# Reading a nanobody interface on a nitrite reductase small subunit

The target is the small subunit of an assimilatory NAD(P)H nitrite reductase from Bacillales, or possibly one domain of it. The binder, a 124-residue nanobody, is modelled on a site made mostly of strands, with neighbouring loop and helix residues.

Target sequence: MERTLSRVLIGNYSELPERLGKTVIIGDKEIAVFKLANGKIRAIENRCPHKGGVLAEGMVSGEHIFCPMHNWKINVNNGQAQAPDEGCVGTYQVEVKNNSVYVLV

Starting nanobody: QVQLVESGGSLVQPGGSLRLSCAASGRTFSLNAMGWFRQAPGKEREFVAAISLKTGRTNYADSAKGRFTLSRDNTKNTVYLQMNSLKPDDTAVYYCAALPYYVETKSSSLYDYWGQGTQVTVSS

The predicted pose of the binder on its target:
Amino acid sequence: MERTLSRVLIGNYSELPERLGKTVIIGDKEIAVFKLANGKIRAIENRCPHKGGVLAEGMVSGEHIFCPMHNWKINVNNGQAQAPDEGCVGTYQVEVKNNSVYVLV
Amino acid sequence: QVQLVESGGSLVQPGGSLRLSCAASGRTFSLNAMGWFRQAPGKEREFVAAISLKTGRTNYADSAKGRFTLSRDNTKNTVYLQMNSLKPDDTAVYYCAALPYYVETKSSSLYDYWGQGTQVTVSS
Repeated sequence: MERTLSRVLIGNYSELPERLGKTVIIGDKEIAVFKLANGKIRAIENRCPHKGGVLAEGMVSGEHIFCPMHNWKINVNNGQAQAPDEGCVGTYQVEVKNNSVYVLV
Repeated sequence: QVQLVESGGSLVQPGGSLRLSCAASGRTFSLNAMGWFRQAPGKEREFVAAISLKTGRTNYADSAKGRFTLSRDNTKNTVYLQMNSLKPDDTAVYYCAALPYYVETKSSSLYDYWGQGTQVTVSS
């Protein structure tokens, strides 16, 4: 059974700052959106699996985010916490089309 | 379908305070963010502050941080911008805007609904 995803415009690609997370709230979903140094856009659940730290406010390094509360290292490509930590956050598809950035929800 | 009405704009002296209100009416169940933009004569409209109606999360422009506080009253479908330590540079028409989701952005182009504006003048 296929679920239809909605495309939600969150801004222009050229206007997004590198290495700064942005919080997006769509319905009951709280999402952290990042523009990485390599230009890729990634979107993950905004709350760290440990104690719910706001991941959009964490430090961006390479393809990882460090949770601001206890410095858990989260891979933004797959949402996985890096050893020795355990847990994951959900990920969201991102589309960039004609300088517009969309999150699929 | 949604109407936004601002109030509270006035003439005040530098250092003074004002509280702006924006009341939403119509199909307000579809709104999940409200915010404020301002436009001074001869300048582009600029972001001031926004709040998630669902979570209460706020974000502020650098020029507003520490001086302005955005709050909500969901029972009245109203948001408030408390403006303290006003400066002549704050003189502008202040516009309320609304969106069905919350995004931390300075871009006015994402906002679907707009009020008519309320004039704030800071002058001795």

Numbering runs sequentially along each chain, not by an antibody scheme. At the start, the nanobody's CDR3 loop lies against target residues Val8 to Gly11 and Lys22 to Ile26. Its CDR2 loop reaches the target's Thr23, Ile25, Gly27, Asp28 and Glu57.

Every structure and outcome here comes from computer prediction, and none from a laboratory measurement. Each trial substitutes nanobody residues in the working design, the best so far, and is compared with it.

Trial 1. Ser107Thr makes predicted binding much weaker. The CDR3 serine only grazes the target's Glu15, and with threonine the complex cannot be modelled confidently. Threonine keeps the hydroxyl and adds a methyl group, but the contacts do not reveal why that is so costly here.

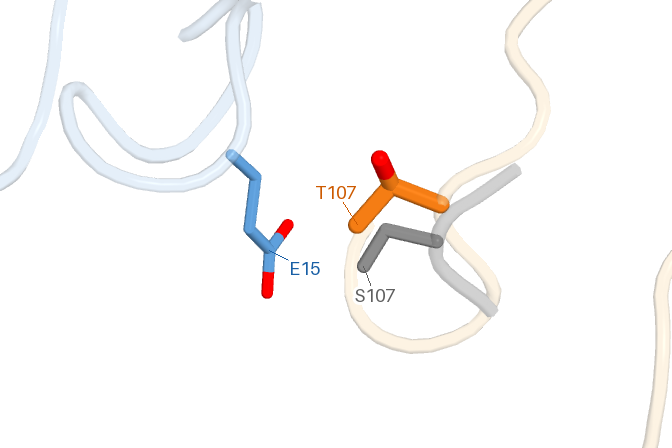
Ser107Thr beside target Glu15, overlaid on the earlier pose, with the old side chain gray, the new one orange and target residues blue. Dashes in these pictures mark polar contacts in a single prediction; only those that persist from model to model count as bonds in the text.

Trial 2. Lys106Pro with Ser107Thr is computed to be favorable, and both enter the working design. Lys106 had no stable target contact, whereas Pro106 rests against the target's Glu15, and Thr107 hydrogen-bonds to that same glutamate. The nanobody's Lys54 also gains a hydrogen bond to the backbone of target Gly27. Proline is the only difference from trial 1, so its rigid ring may hold the loop in a shape that suits threonine.

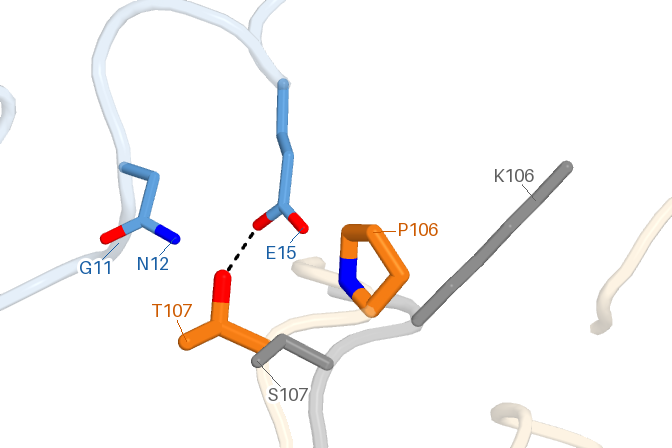
Lys106Pro and Ser107Thr with target Gly11, Asn12 and Glu15.

Trial 3. With Thr105Met, the modelled interaction gets stronger, and the methionine is kept. Threonine only brushed the target's Ile10, Gly11 and Glu15, while methionine packs against Gly11, Glu15 and Leu16. Its long, flexible, nonpolar side chain probably fills space that threonine cannot reach.

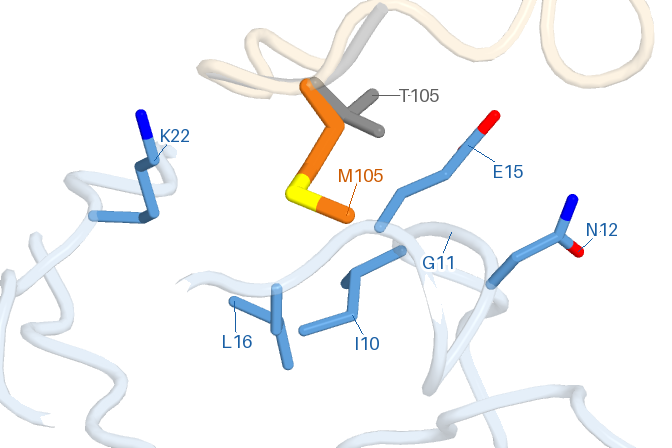
Thr105Met among target Ile10, Gly11, Asn12, Glu15, Leu16 and Lys22.

Trial 4. Tyr102Ile scores far below the working design. The tyrosine lies against the target's Ile25, and their backbones share a hydrogen bond. The variant has no reliable pose. Isoleucine could in principle make that bond, so the missing aromatic ring or the new branch near the backbone may be responsible.

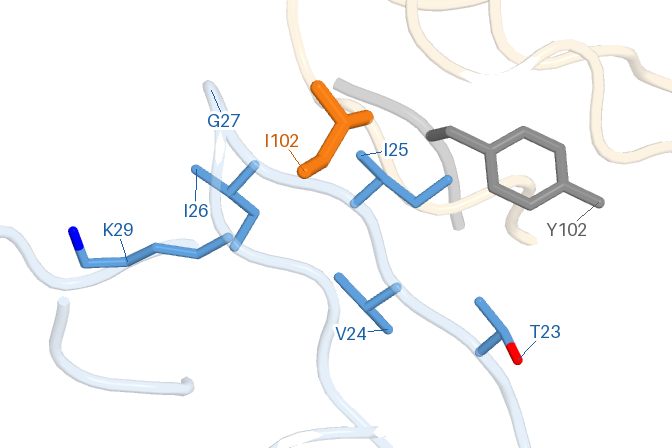
Tyr102Ile overlaid on the earlier pose, with target Thr23 to Gly27 and Lys29.

Trial 5. Val103Ala with Leu110Met is computed to be strongly unfavorable. Valine packed against the target's Ile10 and Val24, but alanine reaches only Val24. At position 110, methionine keeps target Leu9 and Ile10 but loses Gly11. The nanobody's Thr107 also loses its bond to target Glu15, although Met105 picks up target Lys22. Looser packing is a plausible cause, but neither substitution can be blamed individually.

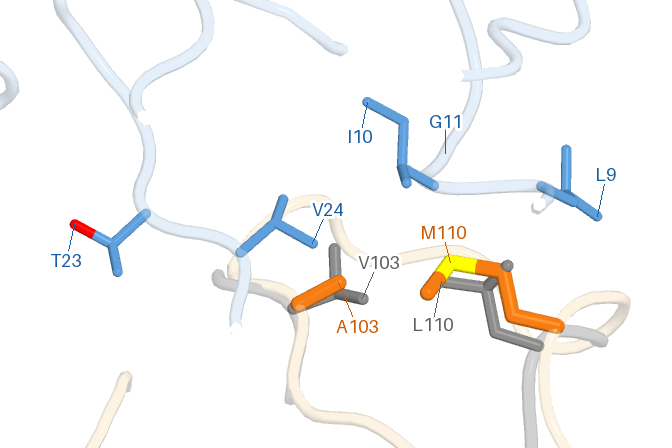
Val103Ala and Leu110Met with target Leu9, Ile10, Gly11, Thr23 and Val24.

Trial 6. Predicted binding is much weaker with Pro106Asn. Proline sat against the target's Glu15, and asparagine leaves the binder's placement uncertain. A freer backbone is a likely reason, consistent with trial 1, where Thr107 also fared poorly without proline beside it.

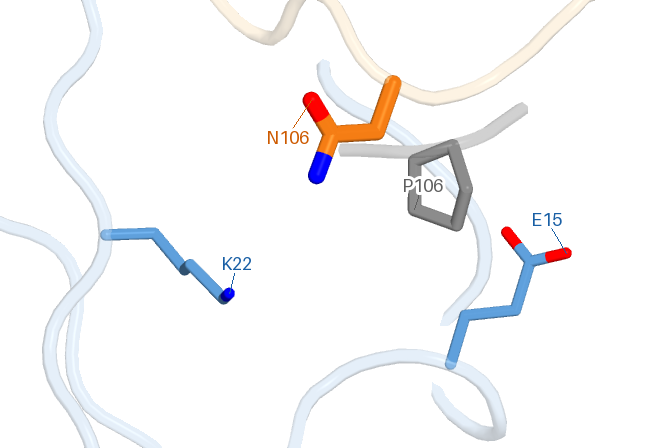
Pro106Asn overlaid on the earlier pose, near target Glu15 and Lys22.

Trial 7. Ser52Leu, in CDR2, makes the modelled interaction far weaker. Serine makes only glancing contact with the target's Ile25, and leucine yields no dependable complex. A hydrophobic partner for isoleucine sounds attractive, but there may be too little room for it.

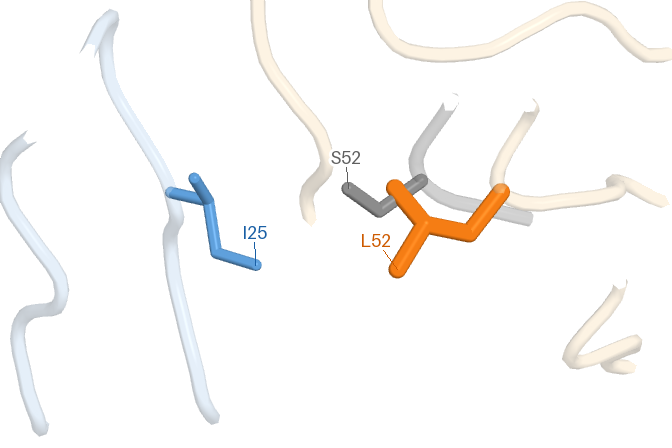
Ser52Leu next to target Ile25.

Trial 8. Met105His scores far below the working design. Methionine's packing against the target's Gly11, Glu15 and Leu16 gives way to a faint touch on Lys22. The nanobody also loses contacts from Glu104 to target Lys22, Thr107 to target Glu15 and Leu110 to target Gly11, while Val103 gains target Lys22. The stiff, polar ring seems unable to settle where methionine did.

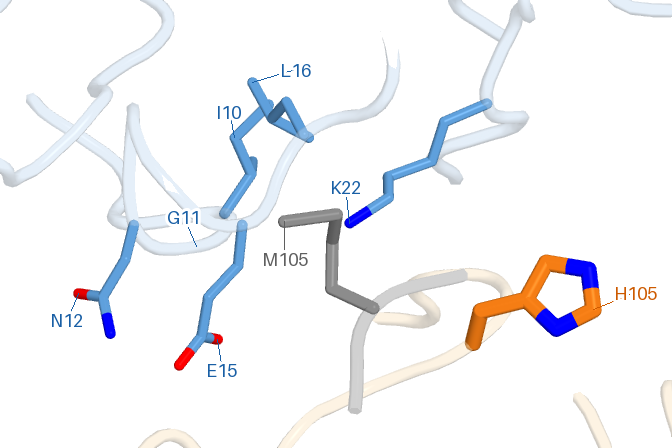
Met105His among target Ile10, Gly11, Asn12, Glu15, Leu16 and Lys22.

Trial 9. Met105Ala is also computed to be highly unfavorable. Alanine just skims the target's Lys22, and the nanobody's Glu104, Thr107 and Leu110 lose the same contacts as in trial 8. Since a small side chain and a ring have such similar effects, methionine probably steadies the surrounding loop as well as making its own contacts.

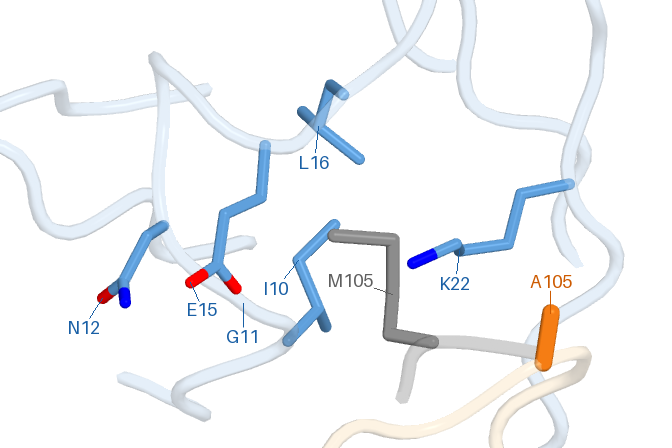
Met105Ala among target Ile10, Gly11, Asn12, Glu15, Leu16 and Lys22.

Trial 10. Tyr101Met sharply weakens predicted binding. Tyrosine packs against the target's Val8, Leu9 and Ile26 and hydrogen-bonds to the Leu9 backbone. With methionine, no trustworthy pose emerges. It is hydrophobic but has neither a flat ring nor a hydroxyl, and either could matter here.

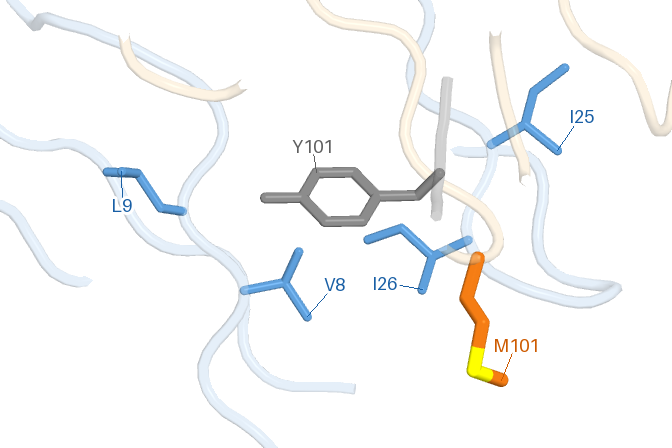
Tyr101Met overlaid on the earlier pose, with target Val8, Leu9, Ile25 and Ile26.

Trial 11. When Tyr102Met is combined with Pro106Asn, the modelled interaction gets much weaker. The original residues met the target's Ile25 and Glu15 respectively, and the variant cannot be placed with confidence. Pro106Asn was already very costly alone, so this says little about methionine at 102.

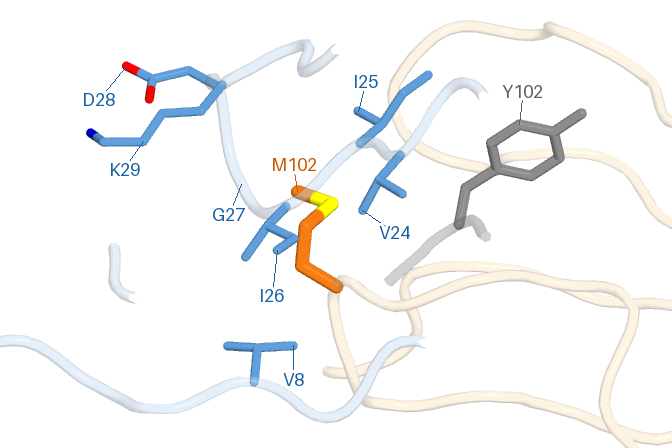
Tyr102Met overlaid on the earlier pose, with target Val8 and Val24 to Lys29.

Trial 12. Tyr102Asn with Glu104Gln scores far lower, with no convincing pose. Tyr102 paired with the target's Ile25, while Glu104 packed against target Lys22 and Thr23 and hydrogen-bonded to the Thr23 backbone. Losing a ring and a negative charge may unsettle this strand-like pairing, though the two effects cannot be separated.

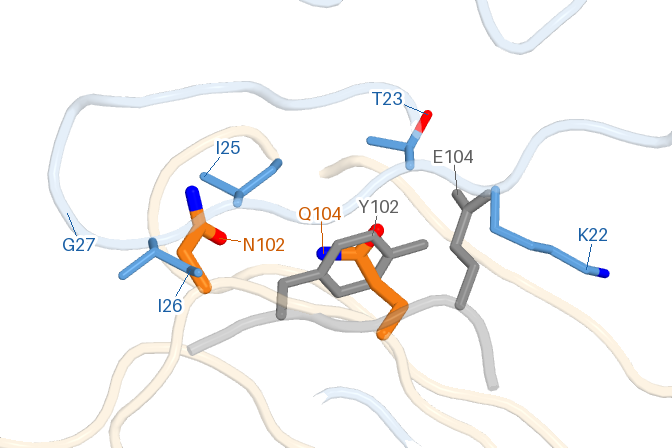
Tyr102Asn and Glu104Gln overlaid on the earlier pose, with target Lys22, Thr23, Ile25, Ile26 and Gly27.

Trial 13. The pair Tyr101Glu and Leu110Phe leaves predicted binding far weaker. Both original residues pack against the target strand around Leu9, and the variant's position is unresolved. Glutamate would bring charge to a hydrophobic patch and phenylalanine might crowd the strand, so either could contribute.

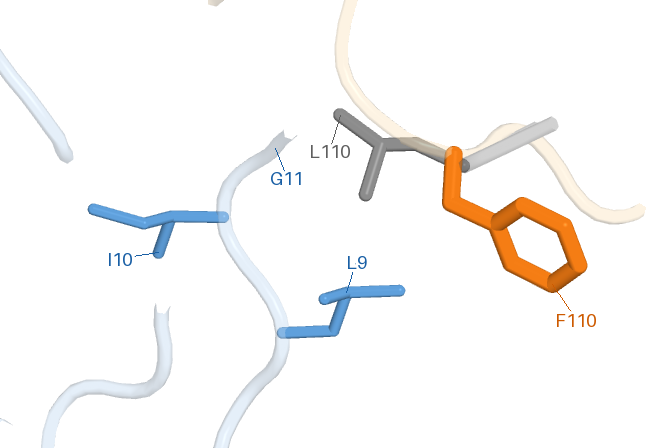
Leu110Phe overlaid on the earlier pose, with target Leu9, Ile10 and Gly11.

Trial 14. Val103Leu is computed to be very unfavorable. Leucine packs against the target's Ile10 and Val24 just as valine did, and the nanobody's Tyr102 even gains contact with target Thr23. The contacts do not explain the drop, though valine's compact shape may fit better.

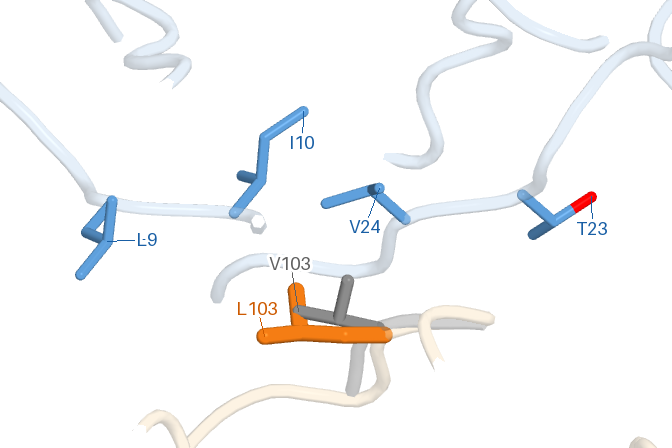
Val103Leu with target Leu9, Ile10, Thr23 and Val24.

Trial 15. With Glu104Trp, the modelled interaction weakens greatly. Glutamate lay along the target's Lys22 and Thr23, and tryptophan gives no credible pose. A bulky, neutral ring probably suits this polar spot poorly and may disturb the backbone pairing with Thr23.

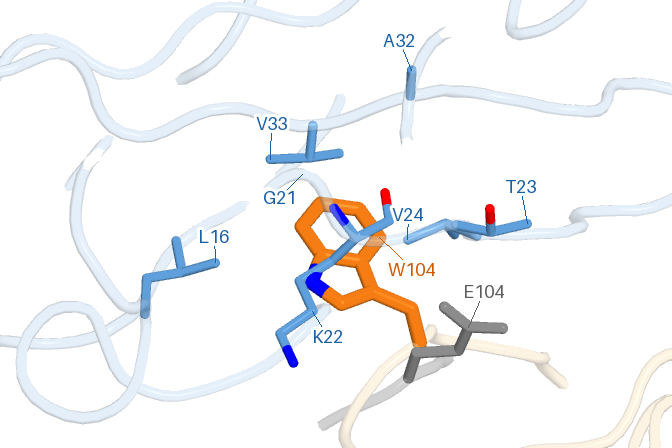
Glu104Trp overlaid on the earlier pose, with target Leu16, Gly21 to Val24, Ala32 and Val33.

Trial 16. Tyr101Met with Pro106Asn scores far below the working design. The tyrosine met the target's Val8, Leu9 and Ile26, and the proline met its Glu15. Each substitution alone left the pose uncertain, and so does the pair.

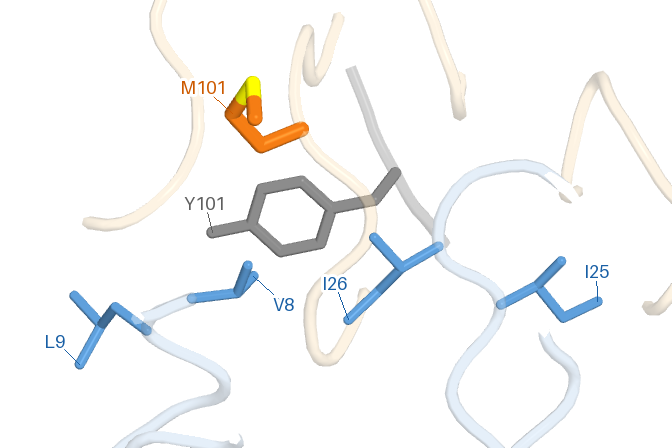
Tyr101Met overlaid on the earlier pose, with target Val8, Leu9, Ile25 and Ile26.

The best design overall comes from trial 3 and carries Thr105Met, Lys106Pro and Ser107Thr. Its interface is modelled with confidence, and its predicted binding is much stronger than the starting nanobody's.

Final nanobody: QVQLVESGGSLVQPGGSLRLSCAASGRTFSLNAMGWFRQAPGKEREFVAAISLKTGRTNYADSAKGRFTLSRDNTKNTVYLQMNSLKPDDTAVYYCAALPYYVEMPTSSLYDYWGQGTQVTVSS

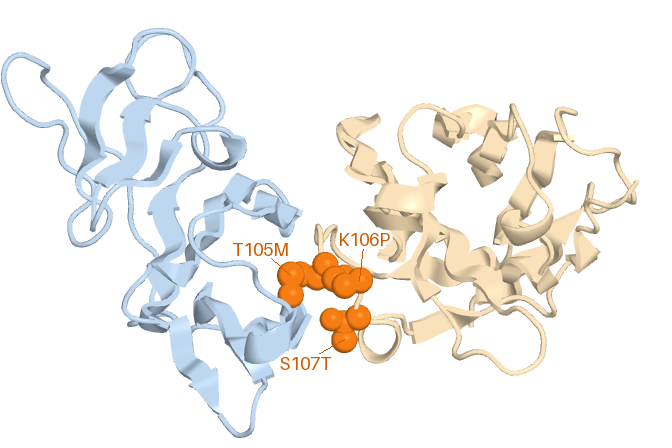
The whole final complex, with the target pale blue, the binder pale orange and the changed side chains as orange spheres.

For this target, the predictions favor a CDR3 that pairs with the strand at Thr23 and Ile25 while covering the hydrophobic residues beside it. On the nanobody, that means tyrosines at 101 and 102, a compact valine at 103 and glutamate at 104. Leu110 lies along target Leu9 to Gly11, though it was never substituted alone.

The predicted gains lie around target Gly11, Glu15 and Leu16, which favor a long, flexible methionine at binder position 105, proline at 106 and, alongside that proline, a hydrogen-bonding threonine at 107. In CDR2, Lys54 bonds to the target's Gly27 backbone, Thr55 meets target Ile25, and Arg57 reaches target Thr23 and forms a salt bridge with target Glu57, although none of these three was varied.

The predictions argue against replacing either tyrosine with an aliphatic side chain, adding bulk at 52, 103 or 104, putting alanine or histidine at 105, and using Thr107 without Pro106.